# A helical minibinder against a cyclin N-terminal domain-containing protein

The binder covers a largely helical surface of a cyclin N-terminal domain-containing protein from Oscillospiraceae. Binder helix 1 lies along a mixture of hydrophobic and charged side chains, while helix 2 crosses polar and aromatic residues to reach an acidic patch. All structures and binding effects described here are inferred by computation, not observed in experiments.

Target sequence: MSEEKRAFVEDSDMKIAGSAPRQQPDDGEVAAMEFQHQKQNGNIERAYRLGQRLSDRFFVIDEILVKYASPRLLGNPVIESNAQVLFAFIVDTILEHGCPDSIIAQTALNYFHEQVRERSPRTYDTIVESGAFSLYLLCSRDERMSRSCIGDAFADSCDMEDDPDVVRLGDQLYREYFDVCKEELGRAEFVR

Starting binder, 63 residues: MLPQLRFRLRRFFHENEEEIIEFARKILEDGGQDPDDYTDEDLKNIGENVFYRSLFREIRRLL

Computed backbone of the complex, before any changes:
């Protein structure tokens, strides 16, 4: 420690850097300890398995799509890709709110995305580069949004905001995909 | 943690995987643990979690 020289000479920049890090909880120590605990109780393995199962469900969501889409919407690649984005948003949401700890949620979510990327890099790029995620987040945070807020966001993402069939499809897919993801979360049986 | 921020940083973490793993290994060594007890997948999750905790704390300070 070069005496008092740092305290006086390094006014604004060093005050910011010097005053914060040394007085704060060690984020590295906290994260490592939490991870070790969750690994020892088996939750990390359960998180990897959950991420795998969600990715398996992700690649067959078209089976649900064809049940609800009107005939003129079937086979539409814009709708198909945006349904994938919607599912990925629901995965993020379900894990964030349903896992017992943030590191479990992060572990499952990362593994889900890695499995999607390994199987289809193009699909992965579509999901991570989509702007629709922000629209869906607004619906989840603002109770003043319309009853079809998710459906409106889905239709807008498809450039079909004026099509009531697409709005309705978005709401139907949201409910069905949510049920799928909630089922898989329950099957993980995370340890308290 | 901010889900939107985590989503936007996902590509960054994938492009810098080796650096994140090295970061996590140092964290474990500094904490008296042996990084070789963990898989690379574990190390990625540890490192990313530390990154998010630090970033989220700085964002809260600015608000």
């Amino acid at each position: 420690m070069s005496e008092e020289k740092r305290a006086f000479v390094e006014d604004s920049d060093m005050k910011i850097a010097g005053s914060a890090p040394r007085q704060q909880p060690d984020d590295g120590e906290v994260a490592a300890m939490e991870f070790q605990h969750q690994k020892q109780n088996g939750n990390i393995e359960r998180a990897y398995r959950l991420g795998q199962r969600l990715s398996d469900r992700f690649f067959v969501i078209d089976e649900i799509l064809v049940k609800y889409a009107s005939p003129r919407l079937l086979g539409n690649p814009v709708i198909e890709s945006n349904a994938q984005v919607l599912f990925a948003f629901i995965v993020d949401t379900i894990l964030e709110h349903g896992c017992p700890d943030s590191i479990i949620a992060q572990t499952a979510l990362n593994y889900f995305h890695e499995q999607v990327r390994e199987r289809s890099p193009r699909t992965y790029d579509t999901i991570v580069e989509s702007g629709a995620f922000s629209l869906y987040l607004l619906c989840s945070r603002d109770e003043r949004m319309s009853r079809s807020c998710i459906g409106d966001a889905f239709a807008d993402s498809c450039d079909m905001e004026d099509d009531p069939d697409v709005v309705r499809l978005g709401d139907q897919l949201y409910r069905e995909y949510f049920d799928v993801c909630k089922e898989e979360l329950g099957r993980a049986e995370f340890v308290r | 943690m901010l889900p939107q921020l985590r989503f936007r940083l996902r590509r960054f973490f994938h492009e810098n995987e080796e650096e994140i793993i090295e970061f996590a290994r140092k964290i474990l060594e500094d904490g008296g643990q042996d990084p070789d007890d963990y898989t690379d997948e574990d190390l990625k999750n540890i490192g990313e979690n530390v990154f998010y905790r630090s970033l989220f704390r700085e964002i809260r300070r600015l608000l």

Each round edits the binder and compares the result with the reference, the best design up to that point. Edits carry forward only when their variant becomes the reference.

## Charged and polar contacts along the helices

Round 1 changes R to G at position 10, D to E at position 42 and K to A at position 44, and the variant is predicted to bind far worse. In helix 1, binder R10 hydrogen-bonds to target H113, whereas glycine only grazes target Y124. In helix 2, the longer E42 keeps the salt bridge to target K39 but loses the hydrogen bonds to target Y48, and A44 gives up a salt bridge to target E114. The binder also shifts. Any of these losses could matter, as could glycine's tendency to destabilize helices.

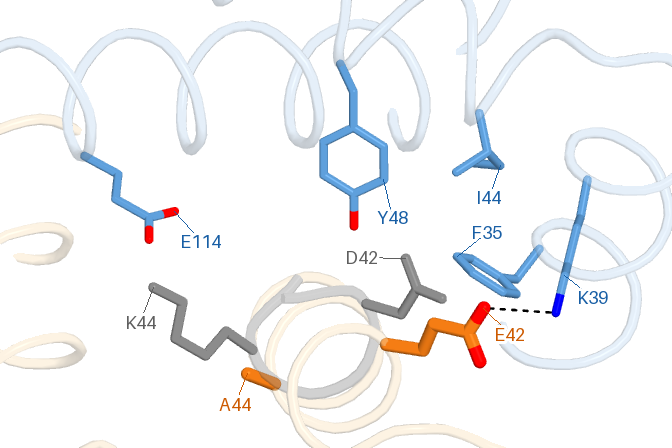
D to E at position 42 and K to A at position 44 near target F35, K39, Y48 and E114, with old side chains gray, new ones orange and target residues blue. Each close-up shows one of several predicted models, with close polar atoms joined by dashes; only those that persist from model to model count as bonds in the text.

Round 2 changes R to Q at position 57, which is expected to hurt greatly. Binder R57, late in helix 2, forms a salt bridge with target D27, which neutral glutamine hardly reaches. Binder S54 loses its hydrogen bonds to D27 as well. The arginine's charge and length probably secure this end of the helix.

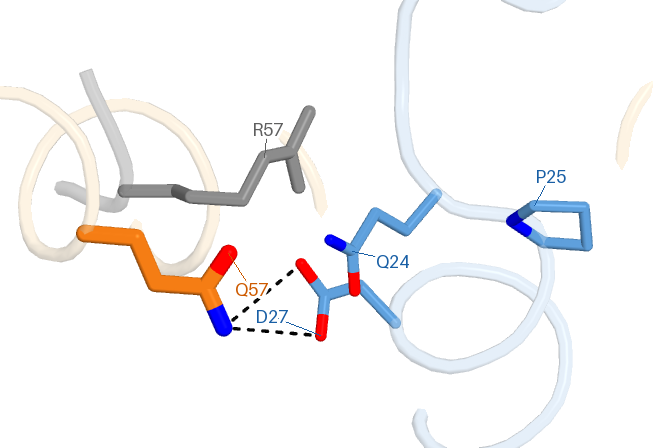
R to Q at position 57, beside target Q24, P25 and D27.

In round 3, R to N at position 53 scores far below the reference. Binder R53, a turn earlier in helix 2, lies against target D27 and forms a salt bridge with target E34. Asparagine does neither and only brushes target S102. The binder moves, and its N49 and V50 lose contact with target A31 and G28, respectively. Asparagine may be too small to fill this site.

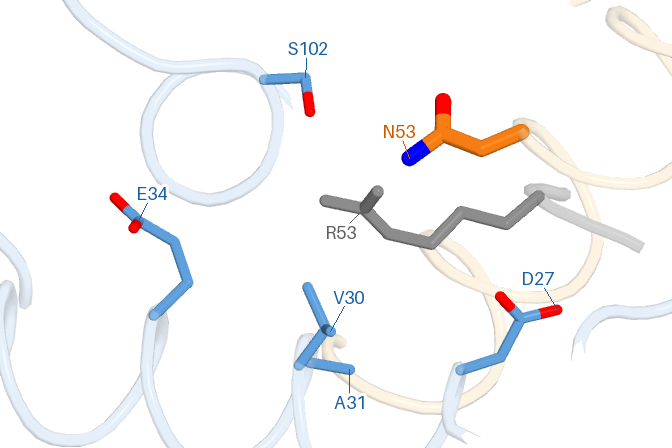
R to N at position 53, with target D27, V30, A31, E34 and S102.

Round 4 changes N to Q at position 45, and the result is predicted to bind more weakly. Binder N45, in helix 2, touches target T107 and hydrogen-bonds to target N110 and, through a backbone link, Q106. Glutamine keeps T107 and N110 and adds target F35, but loses the Q106 bond as the binder shifts. The extra methylene seems to fit poorly in a closely spaced polar network.

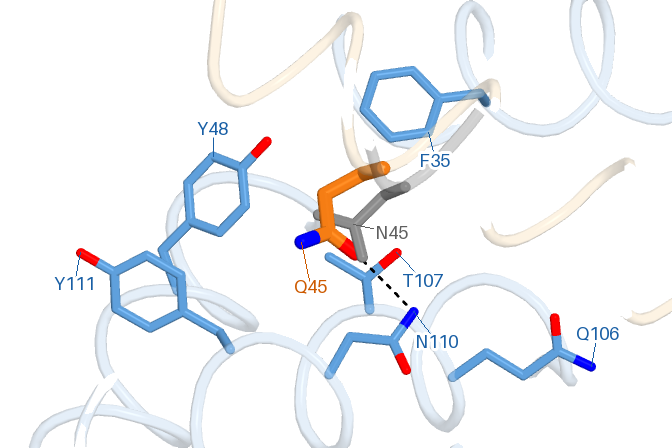
N to Q at position 45, among target F35, Q106, T107 and N110.

Round 5 combines E to F at position 41, D to N at position 42 and E to S at position 48, giving what is expected to be a weaker binder. Within helix 2, F41 stays against target Y48 and Y111 and removes a like-charge pairing with target E114. However, neutral N42 loses the salt bridge to target K39, and the short S48 trades a hydrogen bond to target N110 for contact with Q106. The binder shifts and its R10 leaves target H113. The polar losses may outweigh any benefit from the aromatic ring.

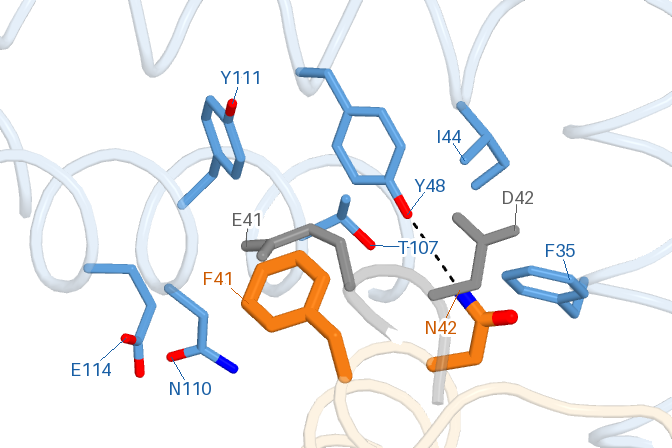
E to F at position 41 and D to N at position 42, near target F35, Y48, Y111 and E114.

## Helix 1 and its N-terminal end

Round 6 changes F to E at position 23, and this design is predicted to bind better, becoming the reference. Neither side chain at this helix 1 position touches the target consistently. The binder settles differently: its R10 exchanges a hydrogen bond to target H113 for one to N110, its F7 gains H113, and its R11 loses a salt bridge to target E129. These mixed changes do not clearly explain the gain.

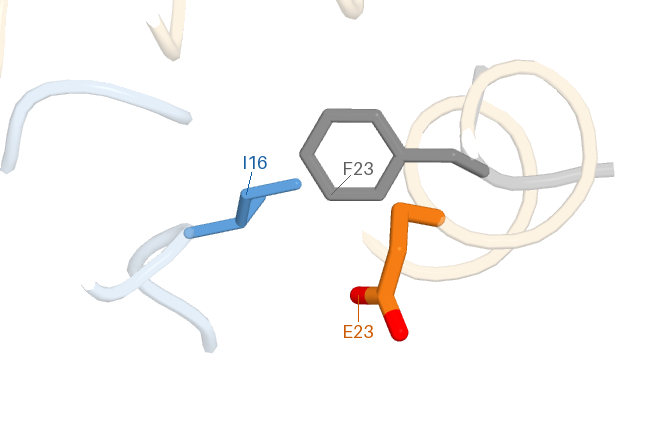
F to E at position 23, with target I16.

In round 7, P to R at position 3 is expected to help, and it joins E23 in the new reference. Binder P3, at the start of helix 1, rests on target F133 and L137. Arginine keeps L137, extends along target D92, T93 and E96, and makes a salt bridge to D92 and a hydrogen bond to T93. As the binder shifts, its R11 gains salt bridges to target D125 and E129. A long, positive side chain plausibly suits a site with a hydrophobic wall beside an acidic rim.

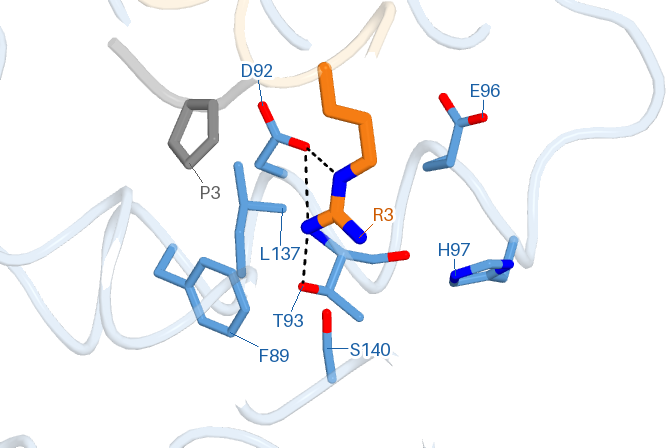
P to R at position 3, with the old binder laid onto the new pose, near target D92, T93, E96 and L137.

Round 8 changes R to Q at position 3, E to R at position 41 and N to K at position 45, and scores far below the reference. The variant cannot be placed reliably on the target, so its contacts are unknown. Glutamine lacks the charge that pairs binder R3 with target D92, R41 reverses the charge beside target E114, and lysine brings length and charge into the polar site at target N110. The loss cannot be assigned to any single edit.

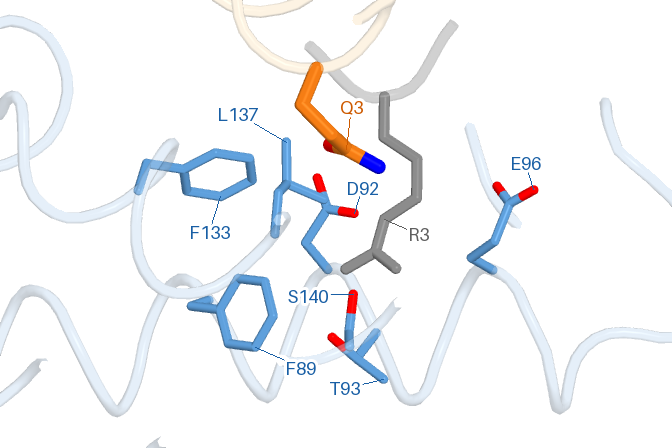
R to Q at position 3, with the variant laid onto the earlier design's pose, near target D92, T93, E96 and L137.

## The acidic patch around target D27

Round 9 makes the edits N to F at position 49, F to L at position 51 and S to E at position 54, with predicted binding about unchanged. In helix 2, F49 keeps contact with target A31 and I103, adds S102, and rests against Q106 in place of a hydrogen bond. Position 51 has no consistent target contact before or after. Binder E54 only skims target D27, to which serine hydrogen-bonds. Added packing may offset the lost bonds, and the reference stands.

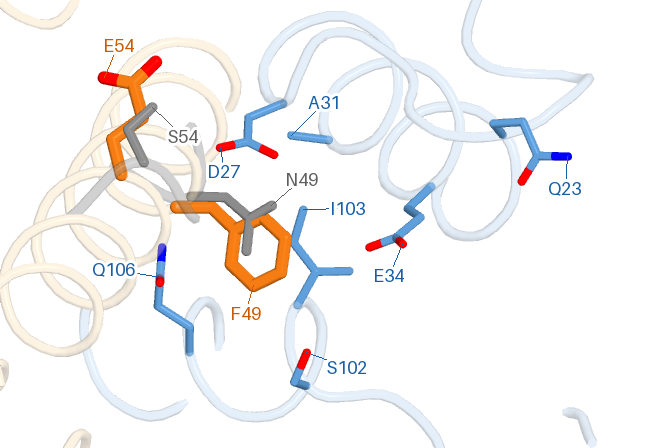
N to F at position 49 and S to E at position 54, with target D27, A31, I103 and Q106.

In round 10, R to H at position 53 scores about level with the reference and is not kept. Histidine loses target V30 and the salt bridge to E34 but stays against D27 and A31, while binder N49 picks up a hydrogen bond to E34. Taken with round 3, on an earlier reference, this suggests that filling the site matters more than the salt bridge itself.

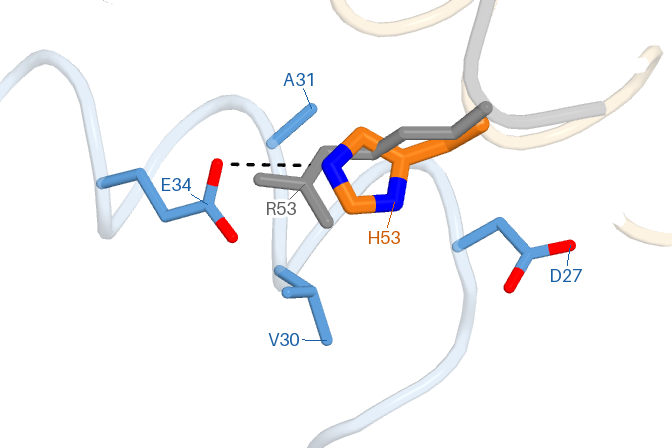
R to H at position 53, beside target D27, V30, A31 and E34.

Round 11 changes D to R at position 30, which is expected to make little difference. Binder D30, at the far end of helix 1, has no lasting target contact, whereas arginine forms a salt bridge to target D26. Meanwhile, binder S54 loses its hydrogen bond to target D27. The exchange may cancel out, or an exposed salt bridge may add little. The reference stays.

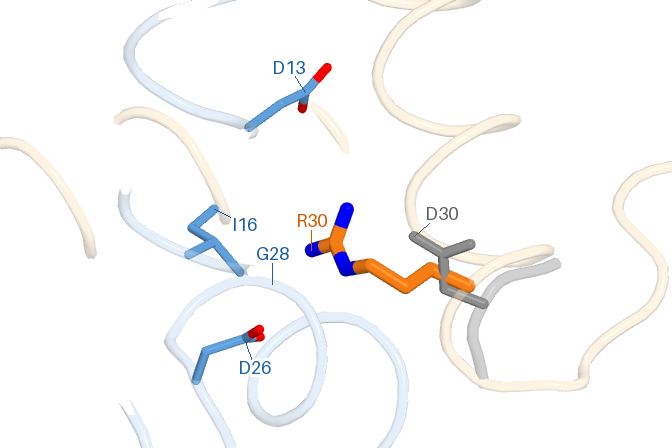
D to R at position 30, near target D26 and G28.

## The surface around target N110 and H113

Round 12 combines R to Y at position 3, H to L at position 14 and E to H at position 48, and is predicted to bind much more weakly. Binder Y3 touches target D92, F133 and L137 but lacks arginine's salt bridge to D92 and hydrogen bond to T93. In helix 1, L14 keeps target R117 and adds Y124, and in helix 2, H48 preserves the hydrogen bond to target N110. Position 3 is the likeliest cause given round 7, though the edit is not isolated.

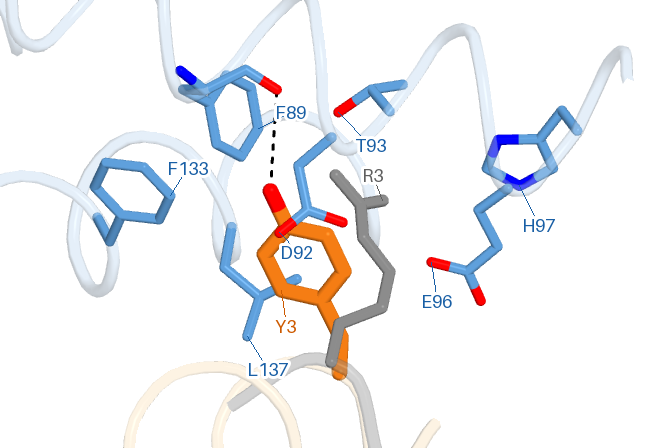
R to Y at position 3, among target D92, T93, F133 and L137.

Round 13 changes R to L at position 10, E to R at position 41 and I to V at position 46, producing what is expected to be a far weaker binder. Binder L10 touches target H113 and V128 but cannot make arginine's hydrogen bonds to N110 and H113. R41 keeps target Y48 and Y111 without gaining a salt bridge to E114, and V46 still meets target F35. Binder N45 and N49 both lose hydrogen bonds to target Q106. The thinner polar network probably contributes, although the edits cannot be separated.

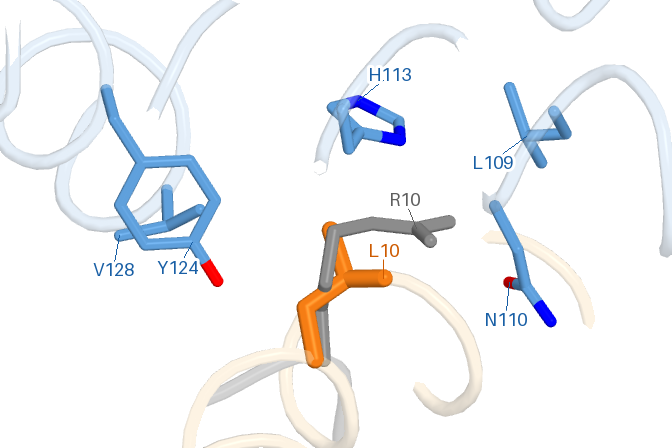
R to L at position 10, with target L109, N110, H113 and V128.

In round 14, E to D at position 48 is predicted to bind about as well as the reference, which stays in place. The shorter acid still hydrogen-bonds to target N110, so this position appears to tolerate some change in length.

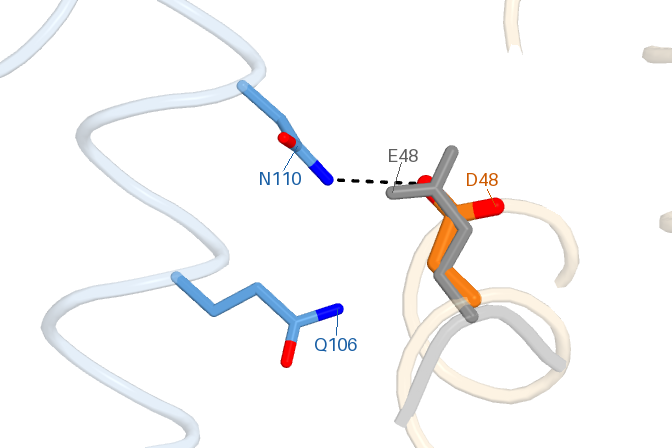
E to D at position 48, beside target Q106 and N110.

## Target residues D26 to E29

Round 15 combines D to R at position 30, V to T at position 50 and S to E at position 54, and the variant is predicted to bind more tightly, becoming the reference. Binder R30 forms a salt bridge to target D26 and lies against E29. In helix 2, T50 keeps target G28 but releases D27, while E54 rests against D27 instead of hydrogen-bonding to it. Threonine may suit these polar surroundings better than valine, but it is never tested alone. R30 by itself and E54 in another combination leave predicted binding about unchanged, so the gain belongs to the set, and the contacts do not fully explain it.

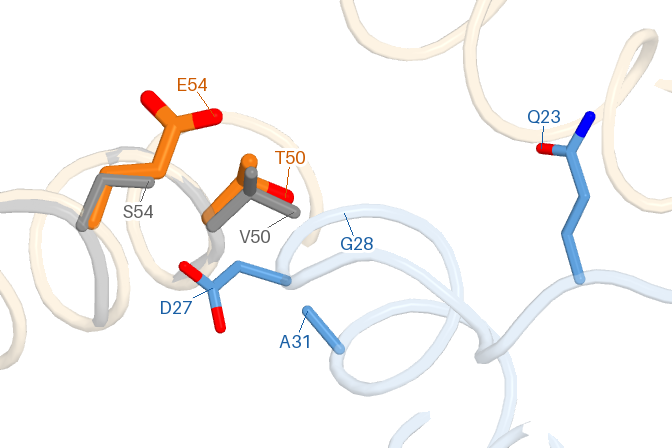
V to T at position 50 and S to E at position 54, near target D27, G28 and A31.

## The resulting interface

The round 15 design is the best overall, carrying R3, E23, R30, T50 and E54. Its modelled interface is confident, and it is predicted to bind far better than the start.

Final binder: MLRQLRFRLRRFFHENEEEIIEEARKILERGGQDPDDYTDEDLKNIGENTFYRELFREIRRLL

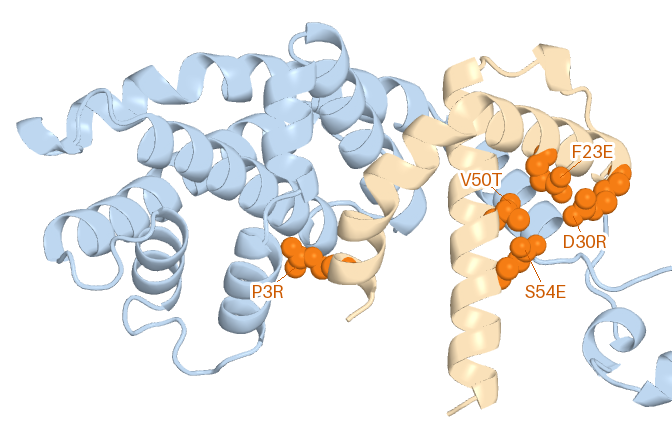
The final complex, with the target pale blue, the binder pale orange and side chains that differ from the start as orange spheres.

On helix 1, the predictions favor arginine at position 3, facing target D92 and T93, and glutamate over phenylalanine at position 23. They also support keeping R10 near target N110 and H113, though it is replaced only alongside other edits. Binder F7, against target I127, V128 and F133, and R11, paired with target D125 and E129, supply hydrophobic and ionic contacts but are untested.

On helix 2, the predictions favor a long positive side chain at position 57 for target D27, arginine or histidine at position 53, and the compact N45 near target N110. Either acid serves at position 48, and R30, T50 and E54 are favored as a set. Combined edits more tentatively support keeping D42 and K44 opposite target K39 and E114. Substitutions to avoid are glutamine at position 45 or 57 and asparagine at position 53, and no variant that removes the like-charge pairing of binder E41 with target E114 is predicted to bind better.